Scientist: The target is an HTH TetR-type domain-containing protein from Halanaerobiales: MPRHFSQQEQELIREELIEKGKELIAVFGLKKTTISDLTKAVGISKGSFYNFFSSKEELFFTIFELEGDKLRGEISQQILNNSKNAARGLKGLIKVILREMEENPIISKIYNSDDLDYAYQKLSKEQWDEHRSLSVKALIPVIEMWQEQGGLIEEDPEIIINVIRAVISISLHKKEIGEEIYPETMDLLIDLVTEGLTVKRN

The starting antibody Fv is: VH: QVQLQESGPGLVAPSQSLSITCTVSGFSLSSYTVNWVRQPPGKGLEWLGMISRRGSTEYNSALKSRLSISKDNSKSQVFLKMNSLHTDDTARYYCARGFYELLKYWGQGTTVTVSS VL: DIVLTQSPASLSASVGETVTITCRASGNIFVYLAWYQQKQGKSPQLLVYYITNLLDGVPSRFSGSGSGTQYSLKINSLQPDDFGSYYCQHFLSNGTFGGGTKLEIK

Where does it sit?

Colleague: On a mostly helical surface. The heavy chain faces the target's acidic Glu144, Glu148 and Asp156, while the light chain covers Asp69, Arg72 and the nonpolar Ile79 and Leu80. Both reach Pro141 and Met145. Every structure and binding effect here is a computer prediction, not a measurement. Numbering runs sequentially along each chain, and residues without a chain label are the target's.

Scientist: What does the first round, heavy-chain R54E+F99L, do?

Colleague: It is predicted to impair binding severely, leaving no reliable pose. Heavy-chain Arg54 in CDR-H2 forms a salt bridge with Asp156, which glutamate would likely repel. Heavy-chain Phe99 in CDR-H3 lies against Pro141, Glu144, Met145 and Glu148, a broad patch for leucine to cover. Either mutation could be responsible.

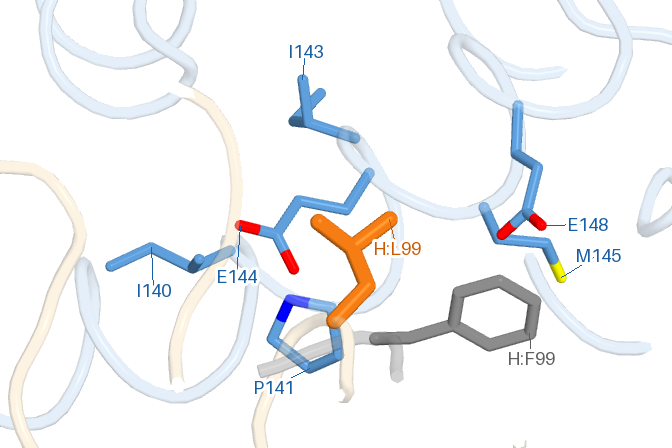
Heavy-chain F99L overlaid on the earlier pose near Pro141 and Met145, with the old side chain gray, the new one orange and target residues blue. Throughout, dashed lines are the polar contacts of just the one model drawn; a bond that most other predictions lack is treated as absent in the text.

Scientist: And heavy-chain F99L+Y100L?

Colleague: This pair is predicted to destabilize the complex greatly, with no dependable placement. Heavy-chain Tyr100 rests on Ile140 and Pro141 and makes a backbone hydrogen bond to Glu144. Replacing neighboring rings with leucines probably removes too much packing surface.

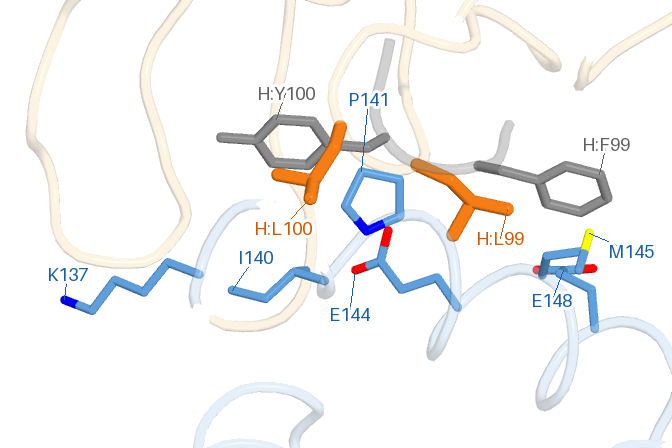
Heavy-chain F99L+Y100L with Ile140, Pro141, Glu144 and Met145.

Scientist: What about light-chain L92F?

Colleague: That is predicted to improve binding. In CDR-L3, leucine only grazes Lys137, whereas phenylalanine packs against Arg72, plausibly because a flat ring suits arginine's flat, charged end. This becomes the working design.

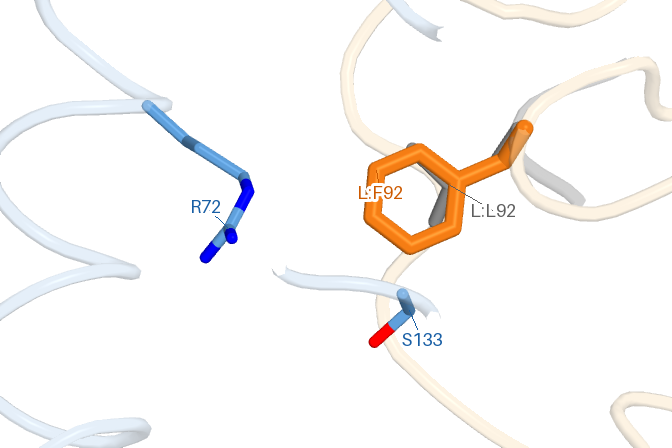
Light-chain L92F with Arg72 and Ser133.

Scientist: Next is light-chain Y50L+N53Y+F92H.

Colleague: Predicted binding is about the same, so the working design stays. In CDR-L2, light-chain Leu50 keeps tyrosine's packing on Ile79 and Met145 but loses Val142, including a hydrogen bond to its backbone. Light-chain Tyr53 trades a hydrogen bond with Ser83 for packing on Lys84, and light-chain His92 shifts from Arg72 to Ala138. Pro141 loses the CDR-H3 rings but gains light-chain Tyr32. These exchanges may cancel.

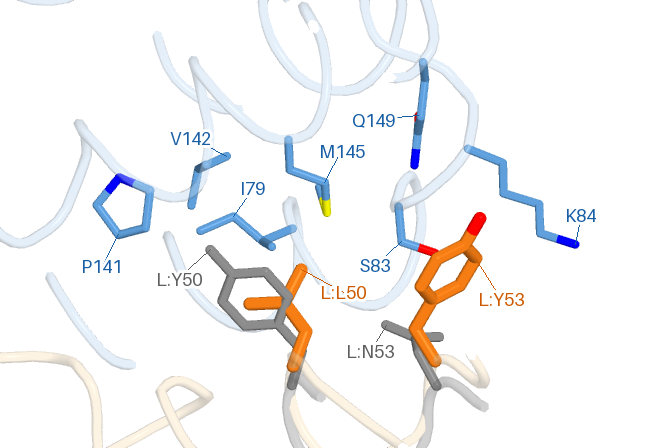
Light-chain Y50L+N53Y with Ile79, Ser83, Lys84, Val142 and Met145.

Scientist: How does heavy-chain R53S+R97L with light-chain Y50S fare?

Colleague: The combination is predicted to impair binding drastically, and no credible pose emerges. The heavy-chain arginines supply salt bridges, position 53 to Glu144 in the starting design and position 97 to Glu148. Neither replacement is charged, and serine is probably too small to cover Ile79 and Met145. Their separate costs are unknown.

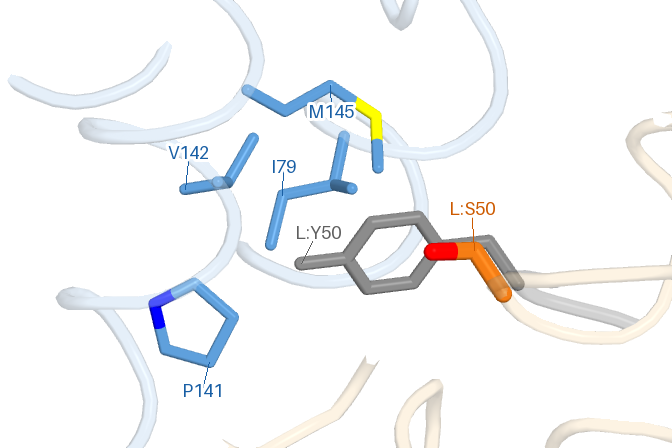
Light-chain Y50S superimposed on the earlier pose, with Ile79, Val142 and Met145.

Scientist: Suppose we make heavy-chain F99Y with light-chain F30Y?

Colleague: Together they are predicted to stabilize the complex, and both join the working design. Each ring keeps its packing and adds a hydrogen bond: heavy-chain Tyr99 to Glu148, and light-chain Tyr30 in CDR-L1 to Asp69, while still lying on Arg72 and Gly73. A hydroxyl seems to suit a ring beside a carboxylate, though neither mutation can be credited alone.

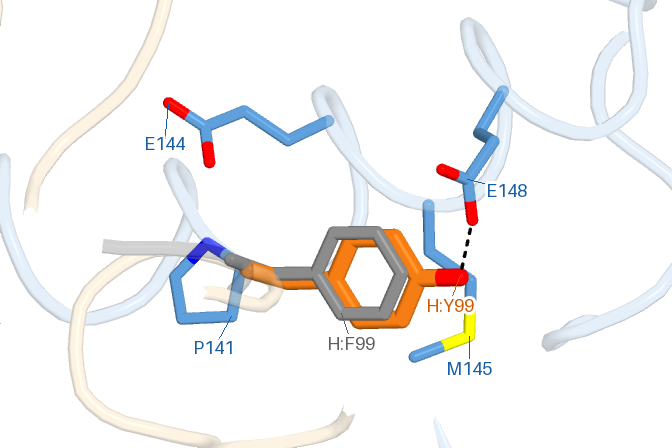
Heavy-chain F99Y with Pro141, Glu144, Met145 and Glu148.

Scientist: What happens with light-chain V31S+S93N?

Colleague: They are predicted to destabilize the complex sharply, leaving its pose uncertain. Light-chain Val31 sits against Ser76 and Leu80, nonpolar packing that serine would likely weaken. Light-chain Ser93 makes a backbone hydrogen bond to Lys137. This round cannot separate the effects.

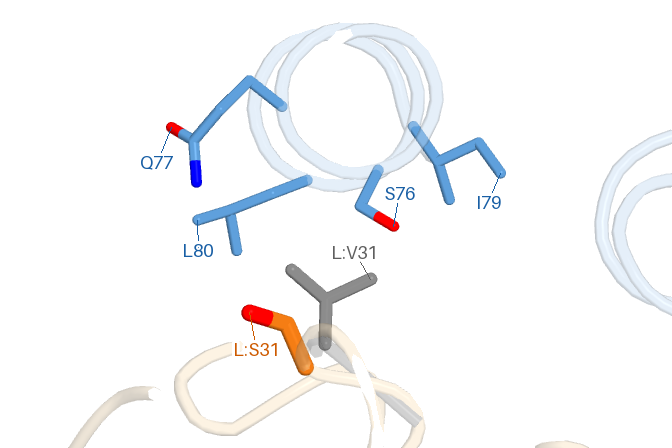
Light-chain V31S laid over the earlier pose, with Ser76, Ile79 and Leu80.

Scientist: And light-chain Y49F+Y50N?

Colleague: That pair is predicted to impair binding heavily. Light-chain Phe49, in the framework, still packs on Met145. Light-chain Asn50, however, only brushes Ile79, Leu80, Ser83 and Met145, and the hydrogen bond to Val142's backbone is gone. Since leucine was tolerated there in another combination, lost nonpolar bulk is the likelier cause.

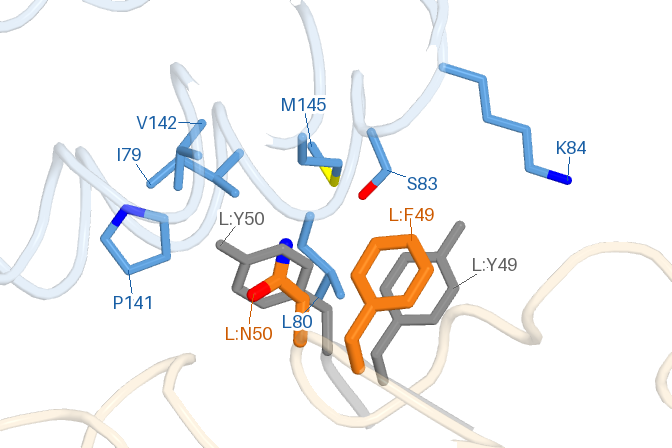
Light-chain Y49F+Y50N with Ile79, Leu80, Val142 and Met145.

Scientist: What about heavy-chain R54M with light-chain Y30E?

Colleague: This is predicted to destabilize the complex severely, and no pose can be trusted. Methionine cannot replace the salt bridges that heavy-chain Arg54 now makes with Asp156 and Glu158. Light-chain Glu30 removes the ring and would put a negative charge beside Asp69. Both plausibly contribute.

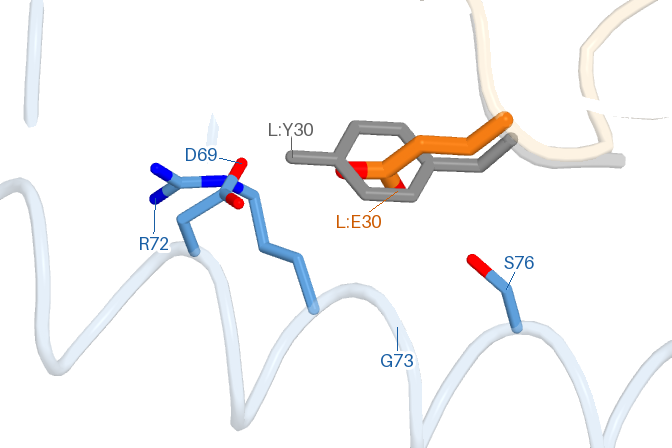
Light-chain Y30E placed on the earlier pose, with Asp69, Arg72 and Gly73.

Scientist: Now heavy-chain Y105I with light-chain Y30K+Y32S?

Colleague: These too are predicted to impair binding greatly, without a convincing pose. Each tyrosine both packs and hydrogen-bonds: heavy-chain Tyr105 with Glu148, light-chain Tyr30 with Asp69, and light-chain Tyr32 with Ala138, bonding to its backbone. Lysine might pair with Asp69, but it would also neighbor the positive Arg72.

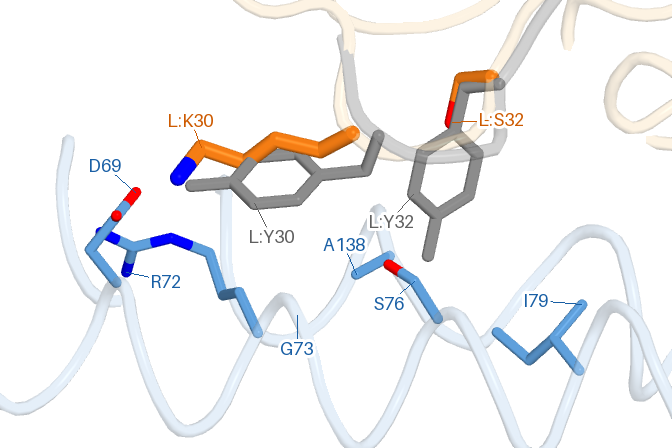
Light-chain Y30K+Y32S overlaid on the earlier pose, with Asp69, Arg72 and Ala138.

Scientist: What if light-chain F92L restores the original leucine?

Colleague: Predicted binding hardly changes, and the working design keeps phenylalanine. Leucine packs on Lys137 and Ala138 instead of Arg72, while light-chain Ser93 loses its hydrogen bond and heavy-chain Arg53 its packing on Asp156. The earlier advantage of phenylalanine may depend on its surroundings; the contacts do not settle why.

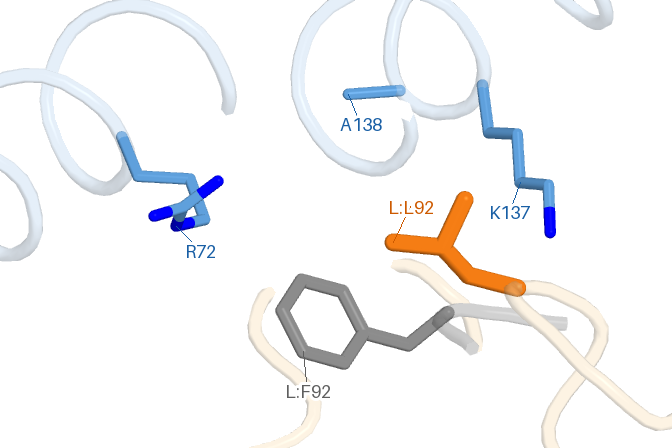
Light-chain F92L with Arg72, Lys137 and Ala138.

Scientist: And light-chain S93N alone?

Colleague: It is predicted to leave binding essentially unchanged and is not kept. The backbone hydrogen bond to Lys137 persists with asparagine. That points to light-chain V31S as the main liability in their earlier pairing.

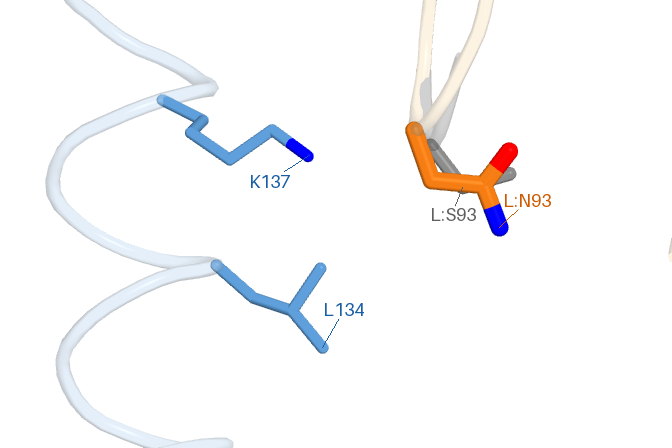
Light-chain S93N with Leu134 and Lys137.

Scientist: How about heavy-chain Y100Q with light-chain T52A+F91D?

Colleague: The set is predicted to destabilize the complex substantially, and the antibody adopts a different pose. Heavy-chain position 100 leaves Lys137, Ile140, Pro141 and Glu144 for Arg72 and Leu134. Light-chain Phe91 packs on Pro141 and light-chain Thr52 skims Leu80, but neither replacement holds a lasting contact. Exchanging the rings around Pro141 for polar groups may be what dislodges it.

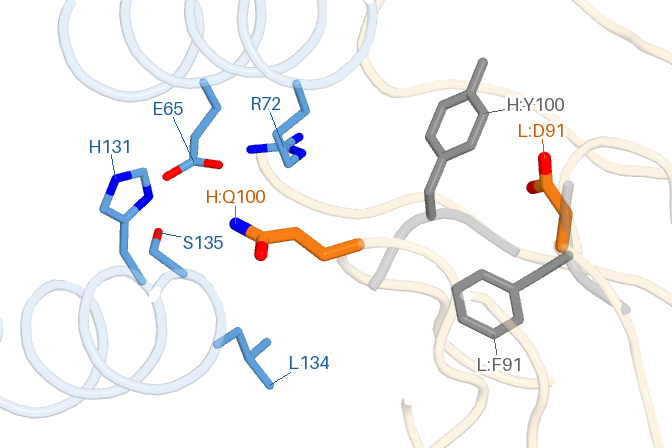
Heavy-chain Y100Q and light-chain F91D, with the old binder laid onto the new pose near Arg72 and Leu134.

Scientist: What does heavy-chain S31K with light-chain N53L+F92R do?

Colleague: It is predicted to improve binding, and all three mutations enter the working design. In CDR-H1, heavy-chain Lys31 forms a salt bridge with Glu154, where serine merely grazed Glu144. Light-chain Leu53 packs on Ser83 instead of hydrogen-bonding to it. Yet light-chain Arg92 replaces ring packing with a like charge near Arg72, and heavy-chain Tyr100 loses Pro141. The new salt bridge may outweigh those costs, but no mutation is isolated.

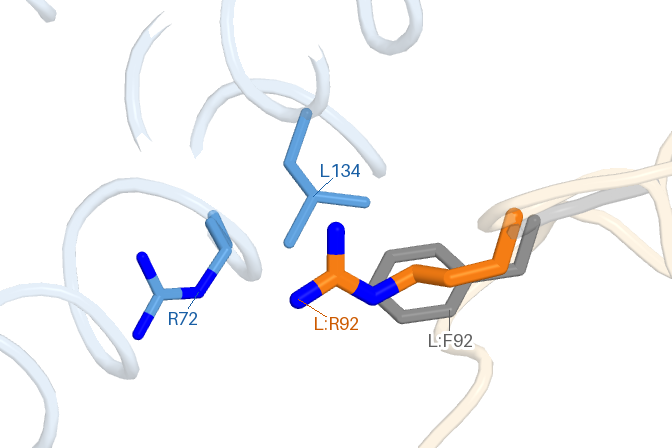
Light-chain F92R with Arg72 and Leu134.

Scientist: Which design is best overall?

Colleague: That one, with heavy-chain S31K+F99Y and light-chain F30Y+N53L+L92R relative to the start. It is predicted to bind far better than the starting antibody, with a confidently modelled interface: VH: QVQLQESGPGLVAPSQSLSITCTVSGFSLSKYTVNWVRQPPGKGLEWLGMISRRGSTEYNSALKSRLSISKDNSKSQVFLKMNSLHTDDTARYYCARGYYELLKYWGQGTTVTVSS VL: DIVLTQSPASLSASVGETVTITCRASGNIYVYLAWYQQKQGKSPQLLVYYITLLLDGVPSRFSGSGSGTQYSLKINSLQPDDFGSYYCQHFRSNGTFGGGTKLEIK

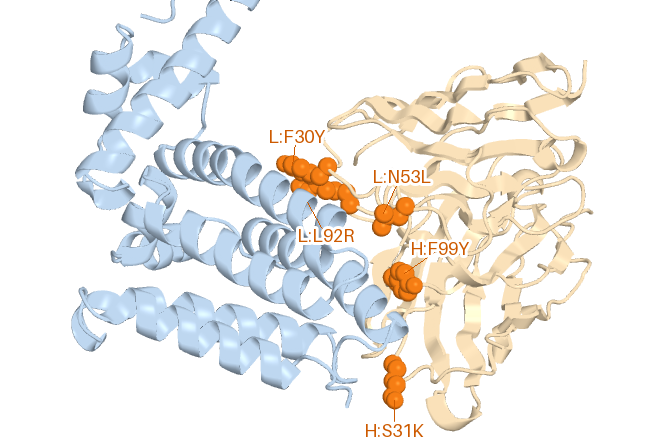
The final complex, with the target pale blue, the binder pale orange and side chains that differ from the start as orange spheres.

Scientist: So what does this target want from a binder?

Colleague: The predictions favor positive side chains facing its acidic residues: heavy-chain Lys31 at Glu154, Arg53 and Arg54 at Asp156, and Arg97 and Lys104 at Glu148. They favor rings around Ile140, Pro141 and Met145, from heavy-chain positions 99 and 100 and light-chain position 91. Tyrosine suits places where a ring can also hydrogen-bond, notably heavy-chain 99 and 105 and light-chain 30 and 32. Light-chain 31 and 50 appear to need nonpolar bulk against Leu80, Ile79 and Met145, while light-chain 92 and 93 are more forgiving.

Although the evidence comes mostly from combined mutations, the predictions argue against removing the heavy-chain arginines, placing acids beside Asp69 or Asp156, and swapping the main packing residues for small or polar ones.